# Substitutions in a nanobody designed against a putative modification methylase

An aspartate in a loop just beyond a helix was the most distinctive residue of the site on the target, a putative modification methylase from Aurantimonas sp. 22II-16-19i. The helix itself offered an arginine, a leucine and a glutamate. The binder was a 115-residue nanobody, numbered here sequentially, as is the target, and not by an antibody scheme. All structures and binding outcomes below were computed, not measured.

Target sequence: MRELNPVGIRIVFSLFNRDRALAEAVAAYLLDMQRVAARCRQLLRPGGIAVFVIGNAQLRGMQVDNAGHLARSLLETGFDGLKIVRRNLANKSNTPYRTPTGRLSALPTPTTVYGEEHIIMAQLS

Starting nanobody: EVQLVESGGGLVQAGESLRLSCAASGSDSEFIRTGWYRQPPGKQREGVAAIAGSGFTDYAESVKGRFAISKANAKNTVYLQMNSLRPEDTAVYYCKVSNLKGSYWGQGTQVTVSS

Predicted structure:
Amino acid sequence: MRELNPVGIRIVFSLFNRDRALAEAVAAYLLDMQRVAARCRQLLRPGGIAVFVIGNAQLRGMQVDNAGHLARSLLETGFDGLKIVRRNLANKSNTPYRTPTGRLSALPTPTTVYGEEHIIMAQLS
Amino acid sequence: EVQLVESGGGLVQAGESLRLSCAASGSDSEFIRTGWYRQPPGKQREGVAAIAGSGFTDYAESVKGRFAISKANAKNTVYLQMNSLRPEDTAVYYCKVSNLKGSYWGQGTQVTVSS
């Protein structure tokens, strides 16, 4: 699979207007993740389960939906039974908090934005 | 909400063909992967064929060369062409569609192949 899936296309297009070199680097990364999904298909027997822990990123003020991109890549390469679970990272000692205006804070606030991991599970059919 | 409409089942004699259709509608009807499953009498449901948005196809060994899955993206419809049918192909056939929000099943269509 040499082309980005539609989620990847949206990500790269959004970044292209901000930073072309970054958009190209992200495209290469996303293509590599599509190859990872395809390789997992080759390594598993039918019924095998793949589990990924992946985080979304923010680059140049743009949300980069790595989890959605990988989830789509898995469905497109023969996996099904997709389950995505978000895991709260607020228990880690270095998790930053944000004030209502979005600035970083070392103190908990009611509008604190904490990090999340996405656990993606899928079964090879 | 996604709604699936299956059609094309029926009673046929061995060696004949049938074409099953699975048409999807609803506000979140993008399909990334569509598959056909079947449940023979008294047995567990099993996968038959699947097609991804990329065009990649998978088939169960027992149907390779006889069945062909295809899609019409403009109609949001997936087809299963079943040729050279055998009595062991008798089952209720289900359409399953998957997108990032989840998986959806049709209610099933009966295919009966008599000898």

In the starting model, that aspartate, target D80, met R33 of CDR1 and K96 and S98 of CDR3. Binder I32 and L100 lay against the helix, while binder E30 and D58 paired with target R72 and R41, respectively. Each mutant was made from, and compared with, the best design up to that point, called the baseline.

## 1. S103N

With S103N in place, the binder was predicted to underperform the baseline. The CDR3 serine had only grazed target D80. Asparagine brushed G81 and L82 as well, and binder Y37 gained a hydrogen bond to D80. These added contacts did not explain the decline, and serine was retained.

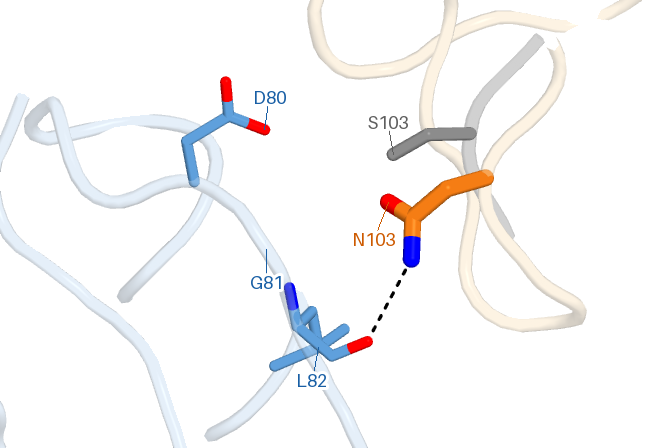
S103N near target D80, G81 and L82, with the old side chain in gray, the new one in orange and target residues in blue. These views use one predicted model apiece and draw its polar contacts as dashes; the text follows the consensus of the predictions, so the two can differ.

## 2. S54I+T57V

S54I+T57V improved predicted affinity for the target. In CDR2, S54 had hydrogen-bonded to the backbone of target E76. Isoleucine made no lasting contact, but neighboring binder G53 formed a backbone-to-backbone hydrogen bond with E76. V57 lightly touched target R41, whereas threonine had no consistent partner. The loop may have settled more favorably, although neither substitution could be credited alone. Both entered the baseline.

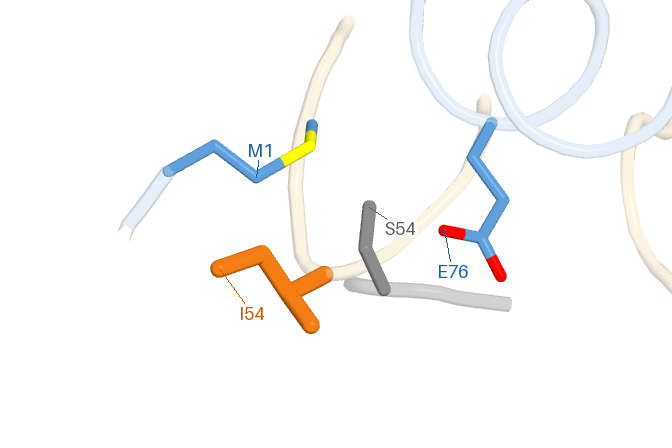
S54I with target M1 and E76.

## 3. G53S

G53S pushed modelled binding downward. The backbone hydrogen bond from binder G53 to target E76 disappeared, and serine only skimmed R72 and E76. Binder I54 came to rest against E76, which presumably did not make up for the lost bond. Glycine was kept.

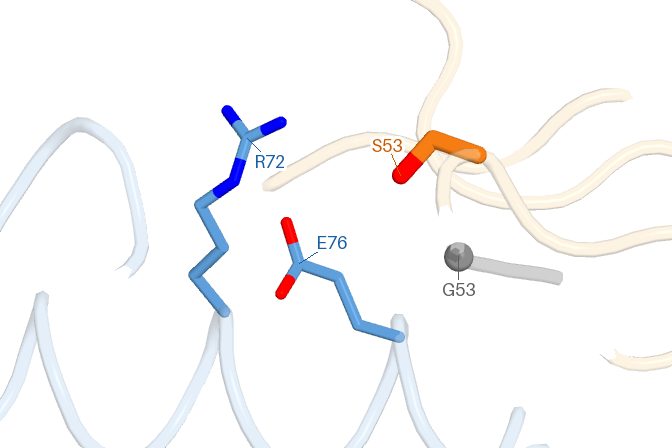
G53S with target R72 and E76.

## 4. I32Y

The computed affinity of I32Y marked a steep decline from the baseline. The CDR1 isoleucine had nestled against target R72, L75 and E76, whereas the mutant could not be placed reliably on the target. A large phenolic ring was probably too bulky for this spot on the helix, and the substitution was discarded.

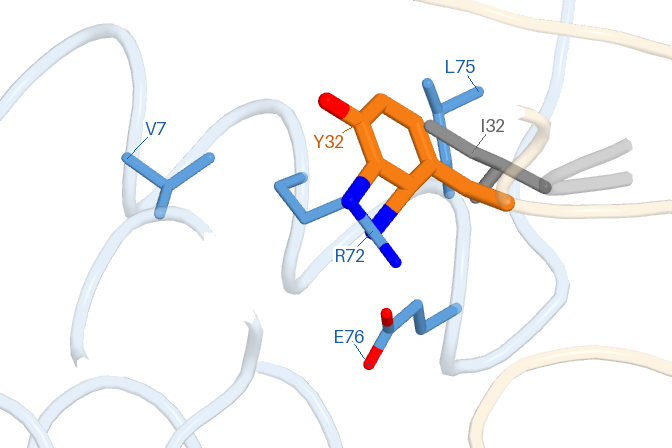
I32Y with target V7, R72, L75 and E76.

## 5. K96L+S98Y

With K96L+S98Y, the binder was expected to fall far short of the baseline. In CDR3, K96 had formed a salt bridge and S98 a hydrogen bond with target D80. The mutant had no dependable bound arrangement. Removing a positive charge and adding bulk beside the carboxylate were both plausible causes, and this mutant could not separate them. Neither was kept.

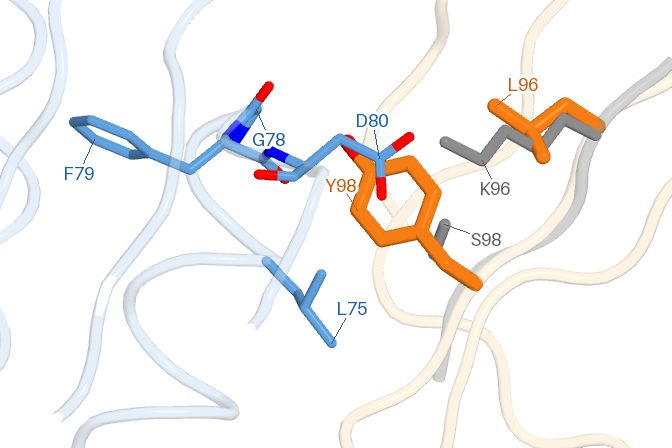
K96L+S98Y laid onto the earlier design's pose, with target L75, G78, F79 and D80.

## 6. I54A

I54A strengthened predicted affinity. Where isoleucine had found no stable partner, alanine sat against target E76 and took over the backbone hydrogen bond from binder G53. Removing a side chain that branches close to the backbone may have let CDR2 approach the helix more comfortably. A54 joined V57 in the baseline.

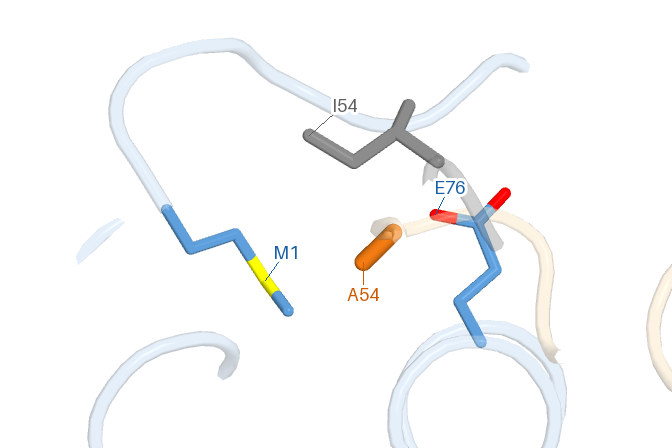
I54A with target M1 and E76.

## 7. E30D

E30D moved modelled binding in neither direction to any clear degree. Aspartate, one methylene shorter than glutamate, preserved the salt bridge from CDR1 to target R72. The pairing apparently tolerated either reach, and E30 stayed.

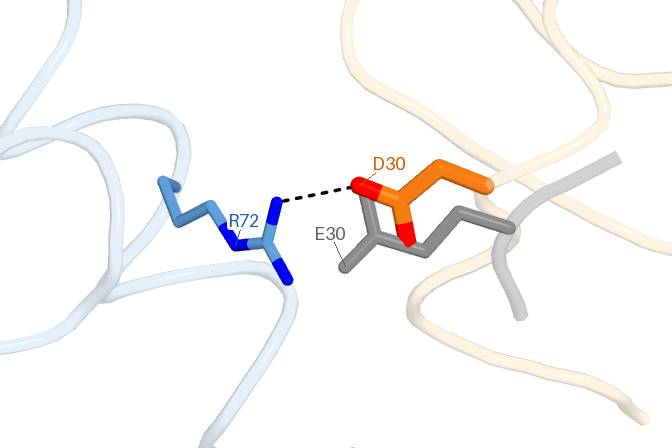
E30D with target R72.

## 8. F56L

For F56L, computed affinity showed a decline from the baseline. Leucine lay against target R41 and T77, as the CDR2 phenylalanine had, but binder A54 lost both its packing and its backbone hydrogen bond with target E76. The cost may therefore have come from a shift elsewhere in the loop. Phenylalanine was retained.

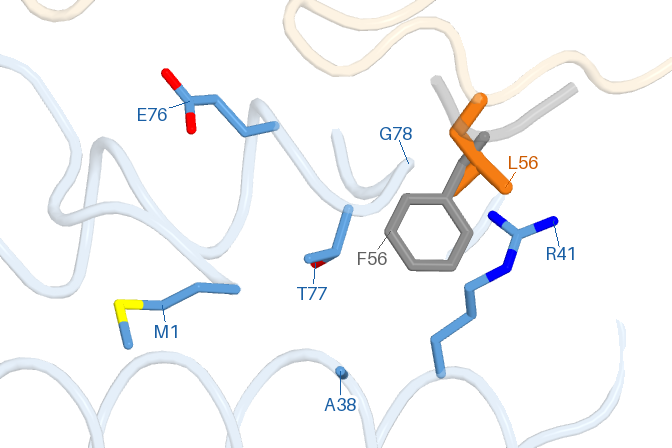
F56L with target M1, A38, R41, E76, T77 and G78.

## 9. S98N

Carrying S98N, the binder was predicted to bind less well than the baseline. Asparagine still hydrogen-bonded to target D80, and binder Y37 gained a bond to the same residue, so the contacts did not account for the result. The larger amide may have fitted less neatly than serine's hydroxyl. It was not adopted.

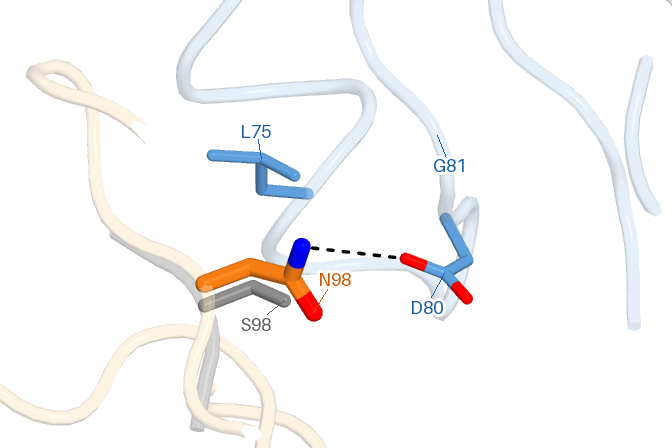
S98N with target L75, D80 and G81.

## 10. S98M

S98M greatly weakened predicted affinity. Methionine exchanged the hydrogen bond to target D80 for packing against L75, D80 and G81. Binder F56 gained contact with target G78, but the hydrogen bonds from binder R33 to target S125 and from binder A54 to target E76 were lost. A long nonpolar side chain beside the carboxylate seemed to disturb the wider interface, and S98 remained.

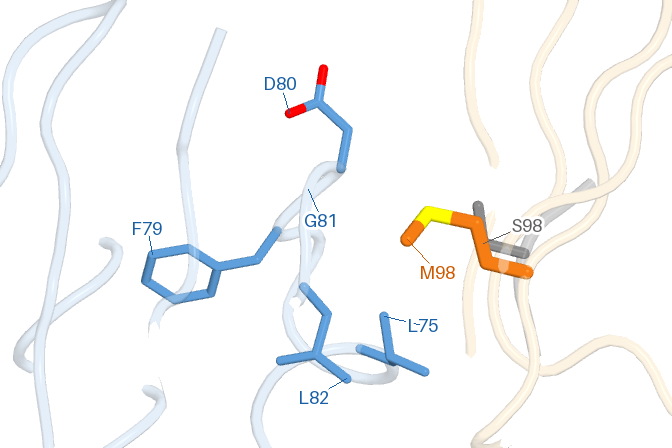
S98M with target L75, F79, D80, G81 and L82.

## 11. G53N

G53N left modelled binding about where it was. Binder G53 now made only glancing contact with target E76, and asparagine leaned on that residue more fully. In mutant 3, replacing glycine had cost a backbone hydrogen bond, but here that bond belonged to binder A54, which may explain the tolerance. The baseline kept glycine.

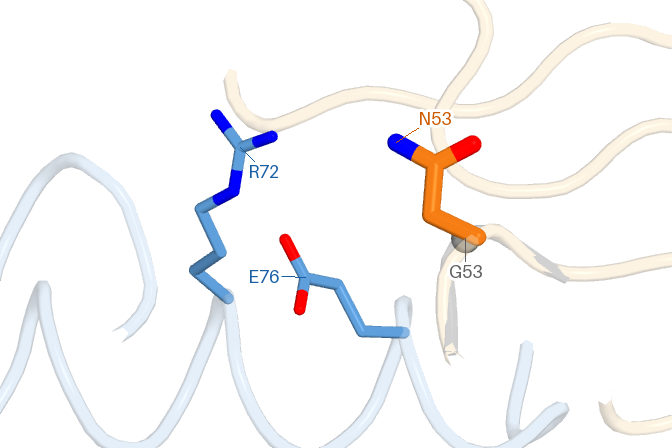
G53N with target R72 and E76.

## 12. I32P

The computed affinity of I32P represented an improvement over the baseline. Proline covered the same target residues as isoleucine, R72, L75 and E76, so no new partner explained the gain. Its compact ring restricts the backbone and may have held CDR1 in a shape suited to the helix. P32 was carried forward.

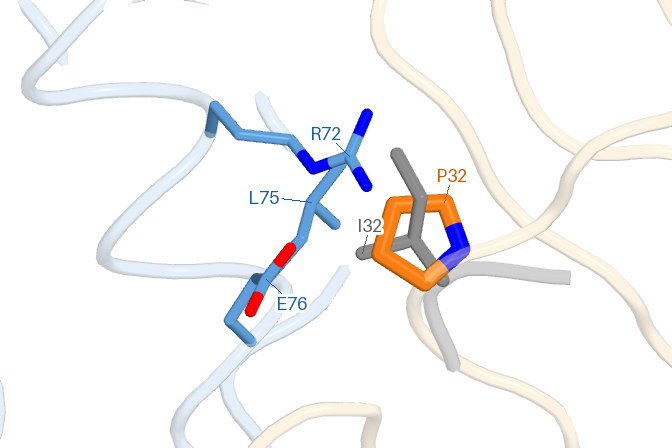
I32P with target R72, L75 and E76.

## 13. F56Y

With F56Y in place, the binder was predicted to roughly match the baseline. Tyrosine rested on target R41 and T77 just as phenylalanine had. Its hydroxyl found no hydrogen-bonding partner on the target and appeared to be merely tolerated. F56 was left in place.

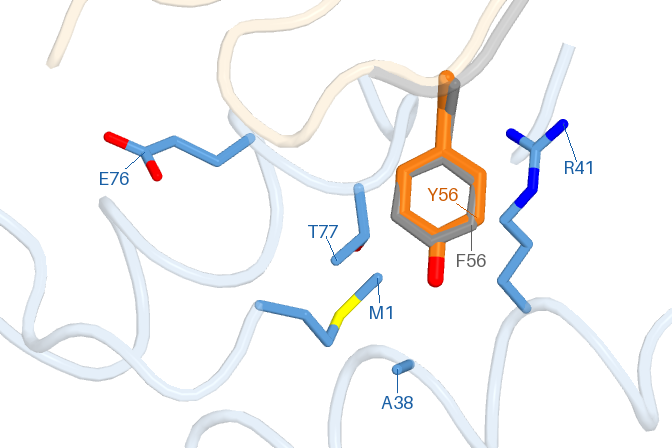
F56Y with target M1, A38, R41, E76 and T77.

## 14. R33T

R33T sharply reduced predicted affinity. The CDR1 arginine had stretched across target L75, G78 and D80, forming a salt bridge with D80 and hydrogen bonds with S125 and the G78 backbone. With threonine, the position of the binder became uncertain. A short, neutral side chain presumably could replace neither the reach nor the charge, and arginine was kept.

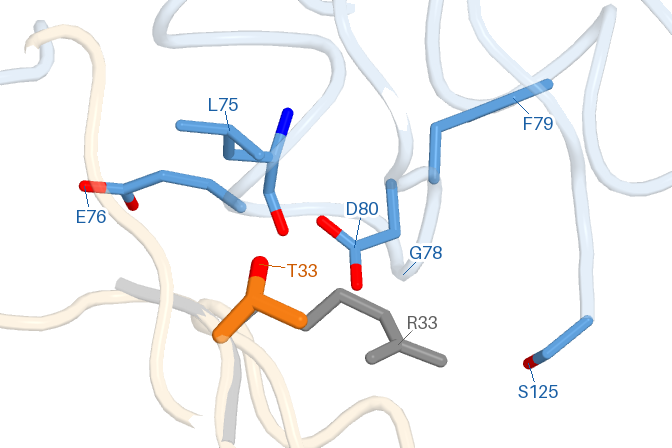
R33T laid onto the earlier design's pose, with target L75, E76, G78, F79, D80 and S125.

## 15. A54W

A54W shifted modelled binding little, if at all. Tryptophan spread over target M1, N5, Q34, E76 and T77, and binder F56 also reached M1. The backbone hydrogen bond with E76 passed from position 54 back to binder G53. Bulk was thus accommodated here, but the broader contact brought no evident benefit, and alanine stayed.

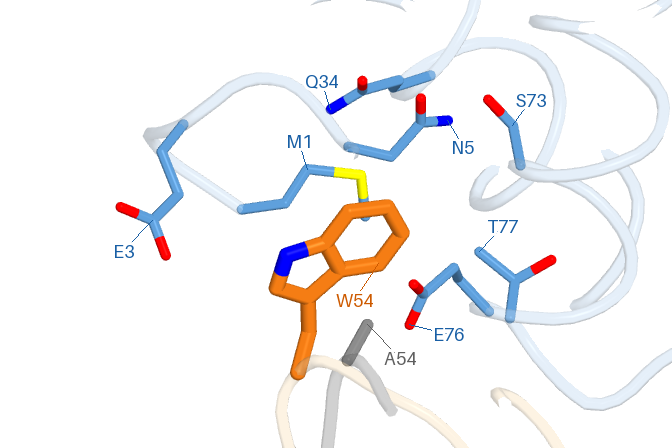
A54W with target M1, E3, N5, Q34, S73, E76 and T77.

## 16. P32Y

For P32Y, computed affinity fell far below the baseline. Tyrosine contacted target R72, L75 and E76, as proline had, so the partners alone did not reveal the problem. Together with mutant 4, the result suggested that this position suited a compact aliphatic residue much better than a large aromatic one. Proline was retained.

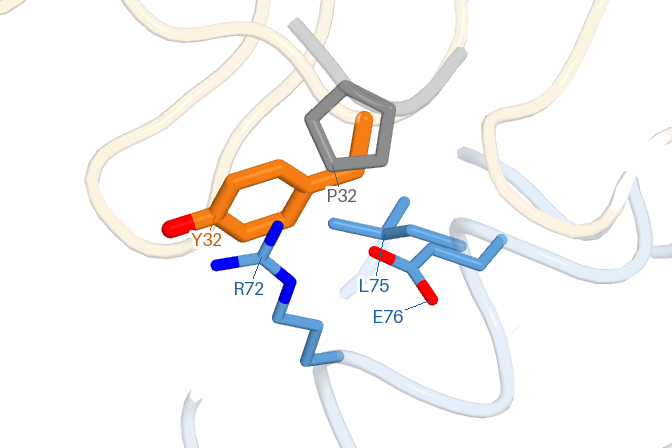
P32Y with target R72, L75 and E76.

## 17. F56V

With F56V, the binder was expected to perform about as well as the baseline. Valine kept contact with target T77 but not R41. Binder P32 no longer lay against target E76, and the backbone hydrogen bond to E76 moved from binder A54 to G53. That bond had vanished with leucine in mutant 8, so its survival may explain why valine was tolerated. F56 remained.

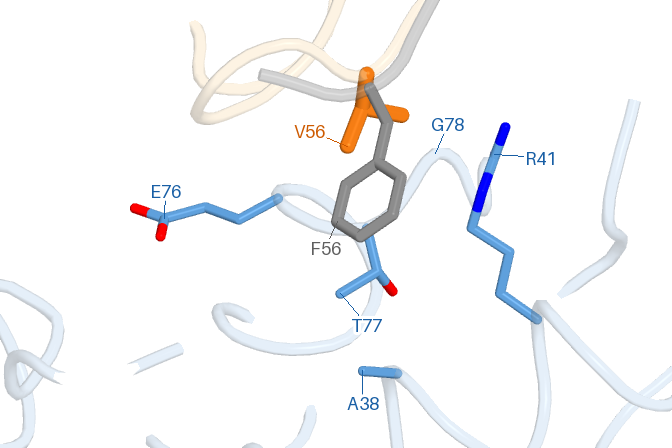
F56V with target A38, R41, E76, T77 and G78.

## What the predictions favored

The best design was mutant 12, which differed from the start by I32P+S54A+T57V. It was predicted to bind far better than the starting nanobody, and its interface was modelled with confidence.

Final nanobody: EVQLVESGGGLVQAGESLRLSCAASGSDSEFPRTGWYRQPPGKQREGVAAIAGAGFVDYAESVKGRFAISKANAKNTVYLQMNSLRPEDTAVYYCKVSNLKGSYWGQGTQVTVSS

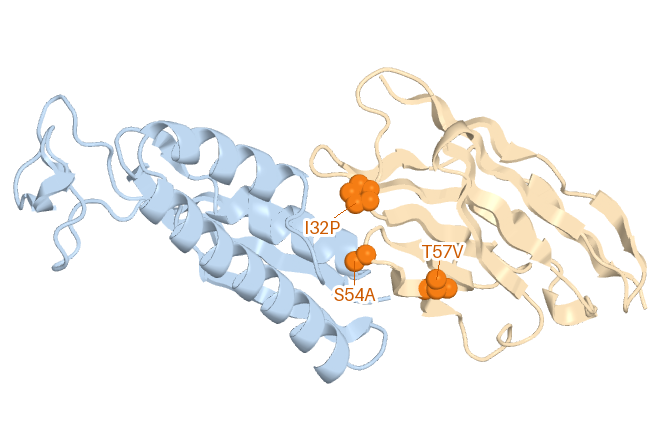
The whole final complex, with the target in pale blue, the binder in pale orange and side chains that differ from the start as orange spheres.

Around target D80, the predictions favored a long, positively charged arginine at binder position 33 and a small hydrogen-bonding serine at 98. K96 supplied a further salt bridge, although it was never changed alone. Threonine at 33, larger residues at 98 and asparagine at 103 were all disfavored.

Against target R72, L75 and E76, the models preferred a compact nonpolar residue at binder position 32, with proline the best tried and tyrosine the one to avoid. Either acidic residue served at 30 opposite target R72. Binder L100 on target A71 and R72, A52 on E76, and D58 paired with R41 also contributed contacts but were not varied.

In CDR2, the predictions appeared to favor a backbone hydrogen bond to target E76, from either position 53 or 54, over additional side-chain contact. Glycine sufficed at 53, and alanine at 54 did as well as tryptophan and better than isoleucine. Position 56 accepted phenylalanine, tyrosine or valine against target T77, but leucine fared worse. V57 was carried along without a separate test. Overall, the models favored preserving the polar partners of target D80 and fitting closely against the helix, while merely touching more of the target did not raise predicted affinity.